# Side-chain edits in a minibinder against a DUF1190 protein

A lone phenylalanine sits among helical valines and charged side chains at the binding site of this target, a DUF1190 domain-containing protein from Phyllobacteriaceae. A 68-residue minibinder faced the site with three strands and their neighbouring loops.

Target sequence: MKRSVAVSLVIMGAASLAACQDEAVDSAVYSSVDECIAGKIYTAEKCETDFRTAVTMHEKVAPAFQSKEDCEAEFGANQCTQPTEQHASGGFPFLPILAGYMIGRTLGGPAAAVPAQPVYRQAGTGAYVNAGGNTVARTTGPVKVSTSSPVAKTPAATTRTMARGGFGSRSMGVSA

Starting binder: DDDDDDDDDVLRLPYKDDNGKEPPLYAMSYKNKYYLYVLKNGKFIPLPKKERKKYIKIFKKLRRERRQ

Every structure and every gain, loss or tie reported here was computed, not measured. Each step edited the working design, meaning the best binder up to that point.

## 1. V10W

Binder Val10, in a loop, packed against target Glu48 and Phe51. With V10W in place, the binder was predicted to underperform the working design by far. No reliable pose emerged; the indole may have been too large for the space.

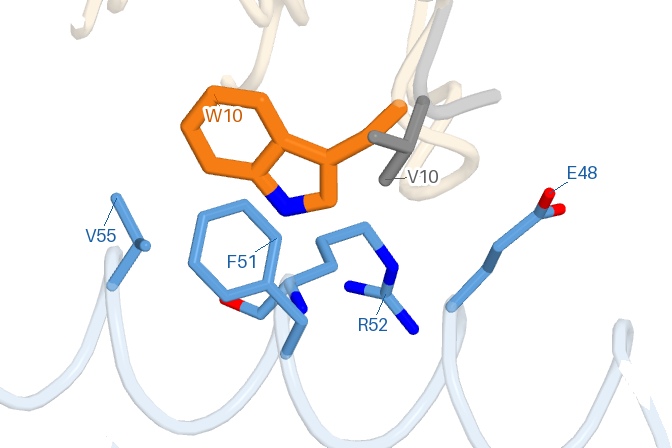
V10W overlaid on the earlier pose near target Glu48, Phe51, Arg52 and Val55, with the old side chain gray, the new orange and the target blue. These views use one predicted model apiece and draw its polar contacts as dashes; only those that persist from model to model count as bonds in the text.

## 2. K33Y

Binder Lys33, on the second strand, formed a salt bridge with target Glu85. By the model's reckoning, the K33Y variant was a weaker binder. Its placement was uncertain, but a neutral tyrosine could not have supplied that charge pair.

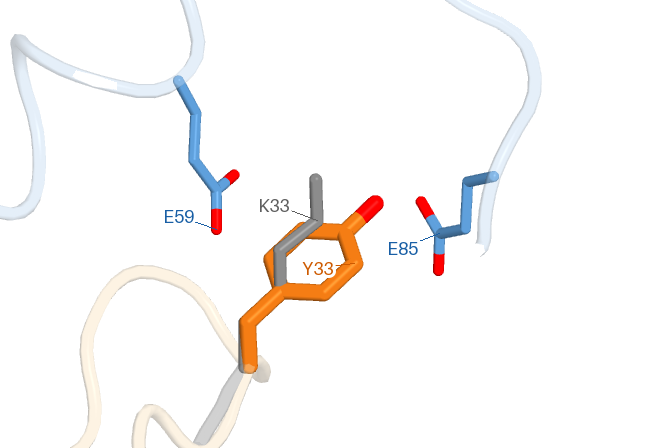
K33Y overlaid on the earlier pose near target Glu59 and Glu85.

## 3. R12Y

Arg12, in a binder loop, paired with target Asp34. With R12Y, predicted binding worsened. The pose was unresolved, and loss of the positive charge was a plausible cause.

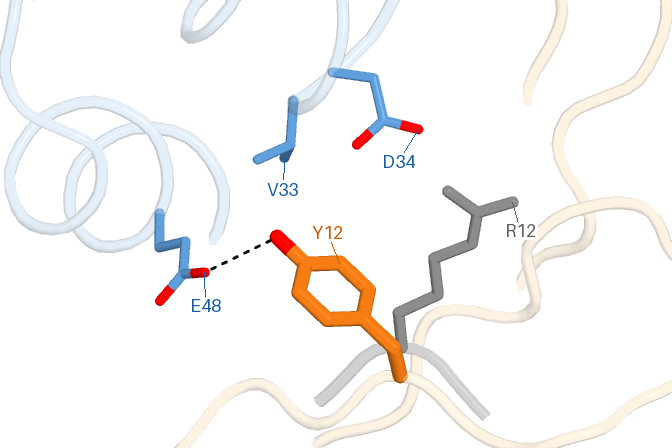
R12Y near target Val33, Asp34 and Glu48.

## 4. R12P

Proline next replaced the arginine that bridged to target Asp34. Carrying R12P, the design was expected to be a far weaker binder, and it had no dependable pose. Besides removing the charge, proline restricts the backbone and may have distorted the loop.

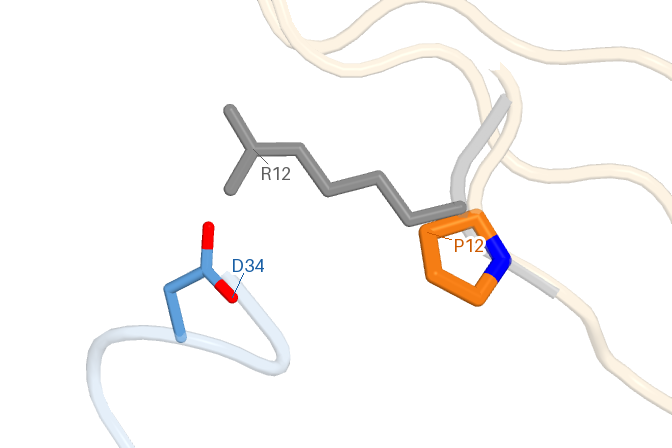
R12P overlaid on the earlier pose near target Asp34.

## 5. K33R

Arginine replaced binder Lys33, the partner of target Glu85. In predicted binding, K33R was a setback. No trustworthy pose explained why, but charge alone seemed insufficient; lysine's smaller tip may have mattered too.

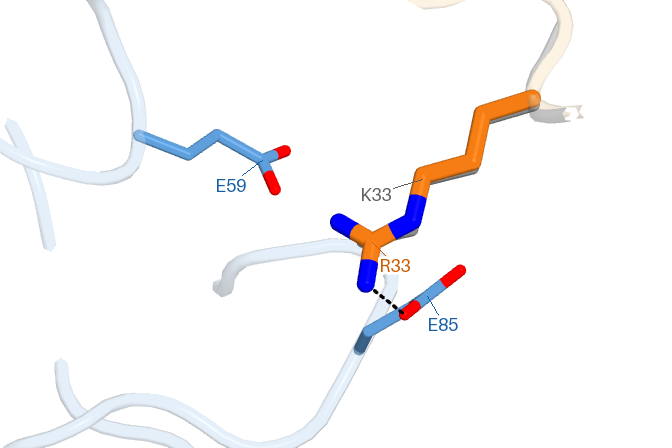
K33R near target Glu59 and Glu85.

## 6. R12K

Lysine replaced binder Arg12 opposite target Asp34. With R12K in place, the binder was predicted to match the working design. The salt bridge survived, suggesting that either long cation could serve. The edit was not retained.

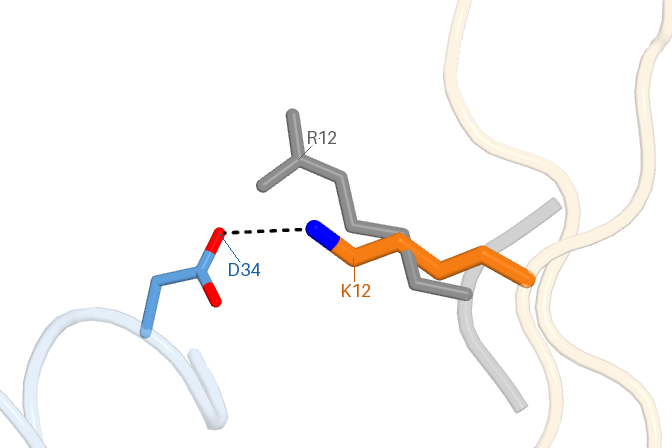
R12K beside target Asp34.

## 7. R12F, Y35E and L39F

Binder Arg12 paired with target Asp34. On the second strand, Tyr35 rested on target Val55 and Thr56, while Leu39 grazed target Ser31 and Ser32. The model rated the variant with R12F, Y35E and L39F a much weaker binder and could not place it reliably. Losing the cation or putting a carboxylate against valine could each have hurt, but the effects were inseparable.

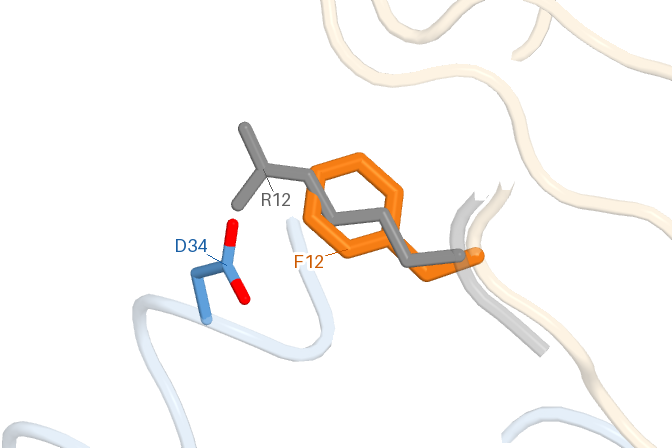
R12F overlaid on the earlier pose near target Asp34.

## 8. G42I

Gly42, in a binder loop, lay only just in contact with target Ala99. Predicted binding declined with G42I. The pose was uncertain; a branched residue may have strained a turn that relied on glycine's flexibility.

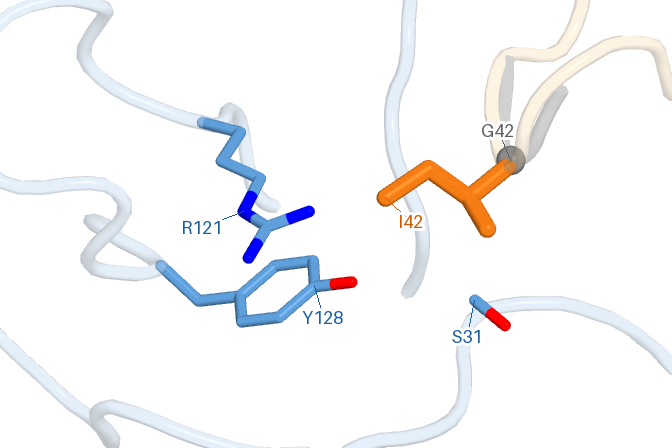
G42I near target Ser31, Arg121 and Tyr128.

## 9. F44I

Binder Phe44, on the third strand, packed against target Ser31, Ser32, Phe51, Leu98 and Ala99, and shared a backbone hydrogen bond with that leucine. Carrying F44I, the variant was predicted to be a weaker binder than the working design. No convincing pose was found, and isoleucine's branched shape may have fitted poorly.

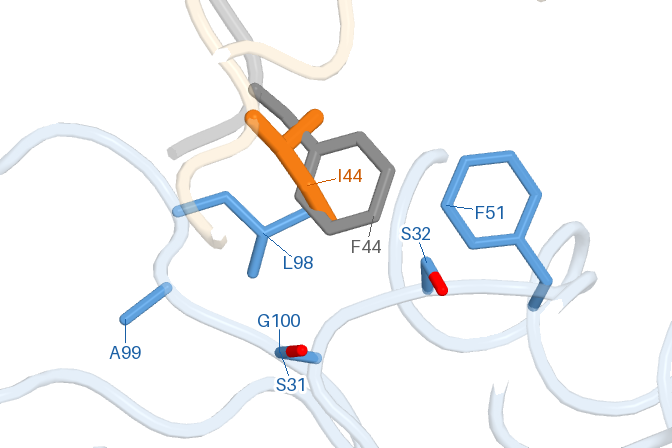
F44I among target Ser31, Ser32, Phe51, Leu98, Ala99 and Gly100.

## 10. D8N, Y26W and M28F

Binder Asp8, in a loop, brushed target Arg52. On the first strand, Tyr26 packed on target Val33 and Phe51 and hydrogen-bonded to Asp34, while Met28 lay against target Phe51, Arg52 and Val55. In predicted binding, D8N, Y26W and M28F together were a large improvement, and the variant became the working design.

Binder Trp26 lost the hydrogen bond but extended its packing to target Glu48. Phe28 kept methionine's partners and added target Thr56, whereas Asn8 remained peripheral. Elsewhere, binder Val10 reached target Arg52, binder Tyr35 hydrogen-bonded to target Glu59, and binder Phe44 met target Gly100. Broader rings probably covered the helical surface better, although no edit could be credited alone.

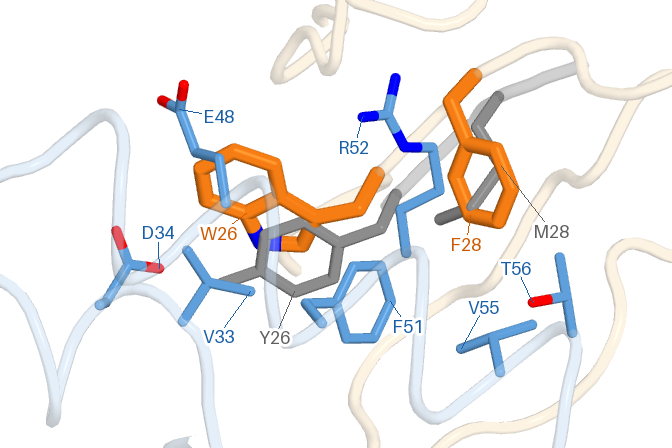
Y26W and M28F against target Val33, Asp34, Glu48, Phe51, Arg52, Val55 and Thr56.

## 11. R12Y

Binder Arg12 still paired with target Asp34 when tyrosine was tried in the new background. With R12Y, the binder was predicted to fall far short of the working design. Tyr12 found no stable partner and the pose shifted: binder Trp26 moved from target Val33 toward Arg52 and Val55, and binder Phe28 left target Phe51. The salt bridge had apparently helped hold the rings in register.

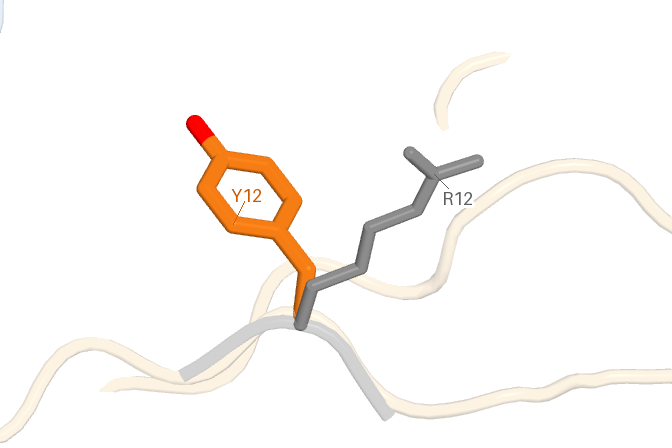
R12Y with the earlier binder overlaid on the new pose, and no target residue near enough to draw.

## 12. L39Y

Binder Leu39 now packed against target Ser32. By the model's reckoning, the L39Y variant was a stronger binder, and it became the working design. Tyr39 covered target Ser31 and Ser32 and hydrogen-bonded to the Ser31 backbone; a ring with a polar tip plausibly suited this small, polar loop. Meanwhile, the hydrogen bond to target Glu59 passed from binder Tyr35 to Tyr37, and binder Phe44 traded target Ala99 and Gly100 for Val33.

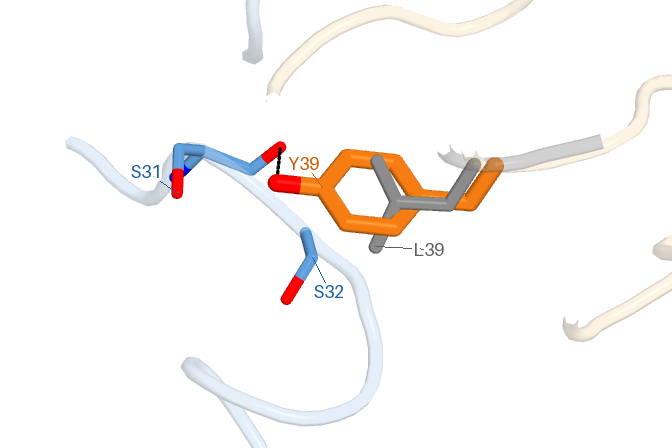
L39Y beside target Ser31 and Ser32.

## 13. Y30F

Binder Tyr30, on the first strand, packed against target Thr56. Predicted binding held steady with Y30F. Phenylalanine made the same contact, so the hydroxyl seemed dispensable. The working design kept tyrosine.

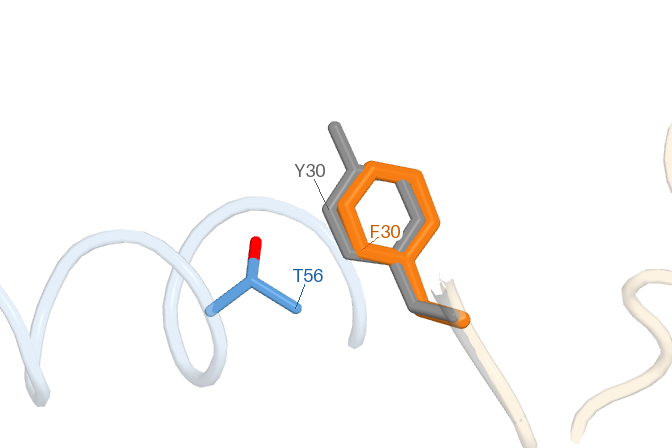
Y30F beside target Thr56.

## 14. R12K, F28Y and Y30E

Binder Arg12 paired with target Asp34, Phe28 covered target Phe51, Arg52, Val55 and Thr56, and Tyr30 also touched that threonine. Carrying R12K, F28Y and Y30E, the design was expected to be a far weaker binder.

Lys12 kept the salt bridge. Tyr28 hydrogen-bonded to target Arg52 and Thr56 but lost Phe51, and Glu30 formed a salt bridge with that arginine and a hydrogen bond with the threonine. Binder Tyr35 also left target Val55. Because R12K had been neutral earlier, the other edits were the likelier cause: their polar contacts may not have repaid the lost packing and the cost of shedding water.

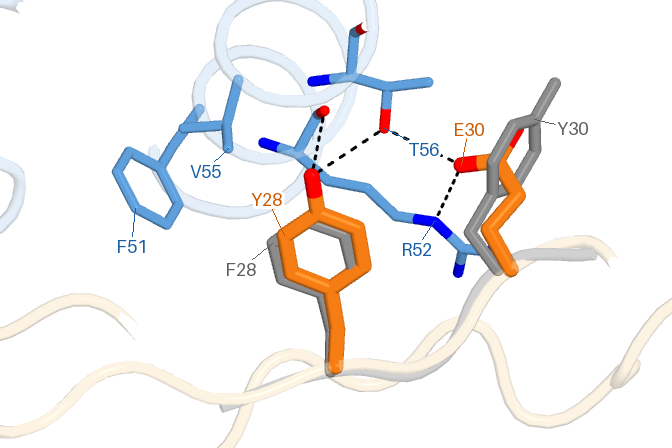
F28Y and Y30E against target Phe51, Arg52, Val55 and Thr56.

## 15. F44N

Binder Phe44 now packed against target Ser31, Ser32, Val33, Phe51 and Leu98, with its backbone still bonded to the leucine. In predicted binding, F44N was an improvement, and it was carried forward.

Asn44 kept its packing and backbone bond with target Leu98 and added hydrogen bonds to the backbones of target Ser31 and Leu98. Binder Pro24 and Trp26 closed on target Asp34, the tryptophan gaining a hydrogen bond there while leaving Phe51. Binder Tyr37 lost its bond to target Glu59, and Tyr39 its bond to the Ser31 backbone. The amide probably satisfied exposed backbone groups as neither phenylalanine nor isoleucine could.

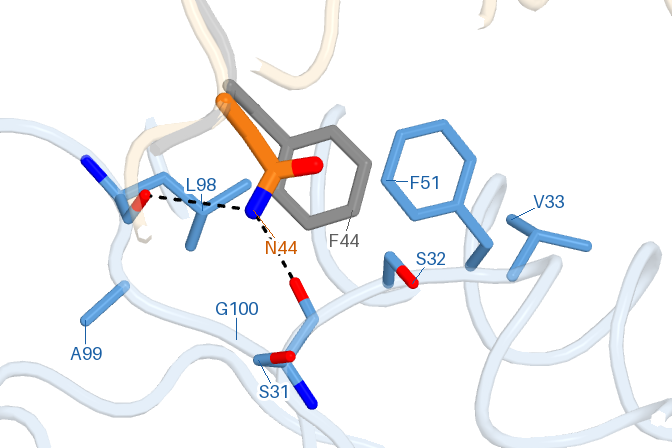
F44N among target Ser31, Ser32, Val33, Phe51, Leu98, Ala99 and Gly100.

## 16. Y35F

Binder Tyr35 packed on target Val55, Thr56 and Glu59 and was again hydrogen-bonded to the glutamate. With Y35F, predicted binding roughly equalled that of the working design. The packing persisted without the hydrogen bond, suggesting that the ring mattered most. The edit was not retained.

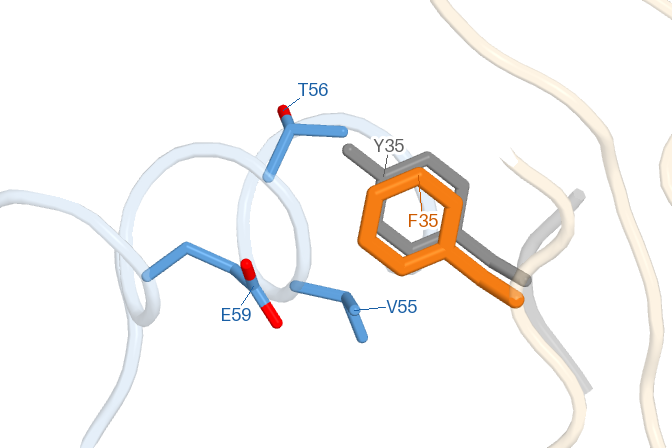
Y35F against target Val55, Thr56 and Glu59.

## 17. R12I

Isoleucine replaced binder Arg12, still paired with target Asp34. The model judged the R12I variant a much weaker binder. Ile12 made no lasting contact, binder Pro24 left target Asp34, and binder Trp26 lost both its hydrogen bond there and its packing on target Ile37, although it regained Phe51. Removing the cation again seemed to unsettle its neighbours.

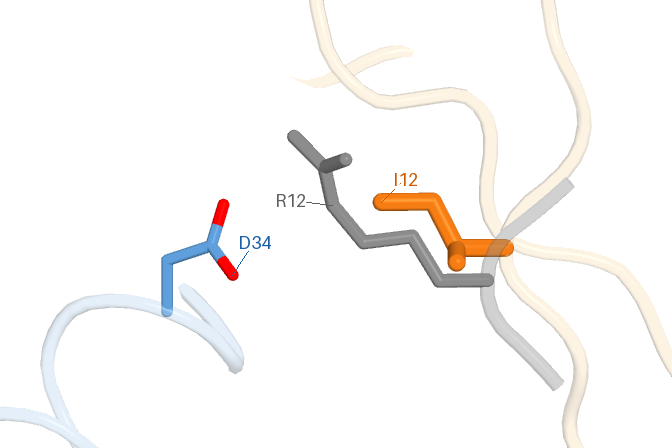
R12I near target Asp34.

## What the predictions favor

The best design came from step 15 and carried D8N, Y26W, M28F, L39Y and F44N. It had a confidently modelled interface and was predicted to bind far better than the start.

Final binder: DDDDDDDNDVLRLPYKDDNGKEPPLWAFSYKNKYYLYVYKNGKNIPLPKKERKKYIKIFKKLRRERRQ

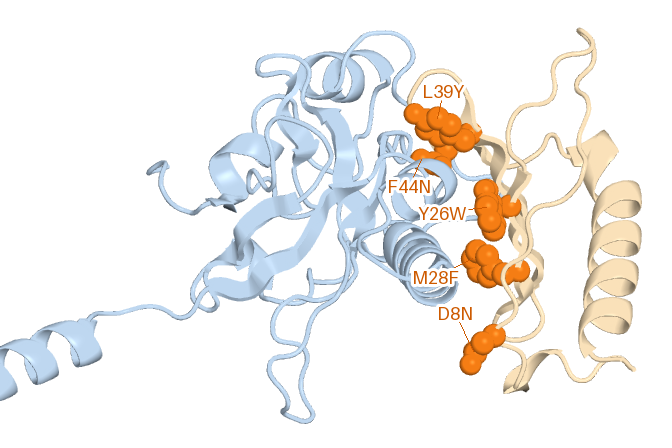
The final complex, with the target pale blue, the binder pale orange and side chains that differ from the start as orange spheres.

The predictions favored a long cation at binder position 12, opposite target Asp34, and lysine specifically at position 33, which finally paired with target Glu59 and Glu85. Across the target helices they favored aromatic packing: Trp26 over target Val33 and Ile37, and Phe28 over target Phe51 and Val55, though these two were introduced together. Tyrosine and phenylalanine served equally at binder positions 30 and 35. Near the target's Ser31 and Leu98 loops, hydrogen-bonding side chains were preferred, with tyrosine at binder position 39 and asparagine at 44.

The predictions argued against an uncharged residue at binder position 12, tyrosine or arginine at 33, tryptophan at 10, and isoleucine at 42 or 44. Glutamate at 30 or 35 also accompanied large predicted losses, though only alongside other edits.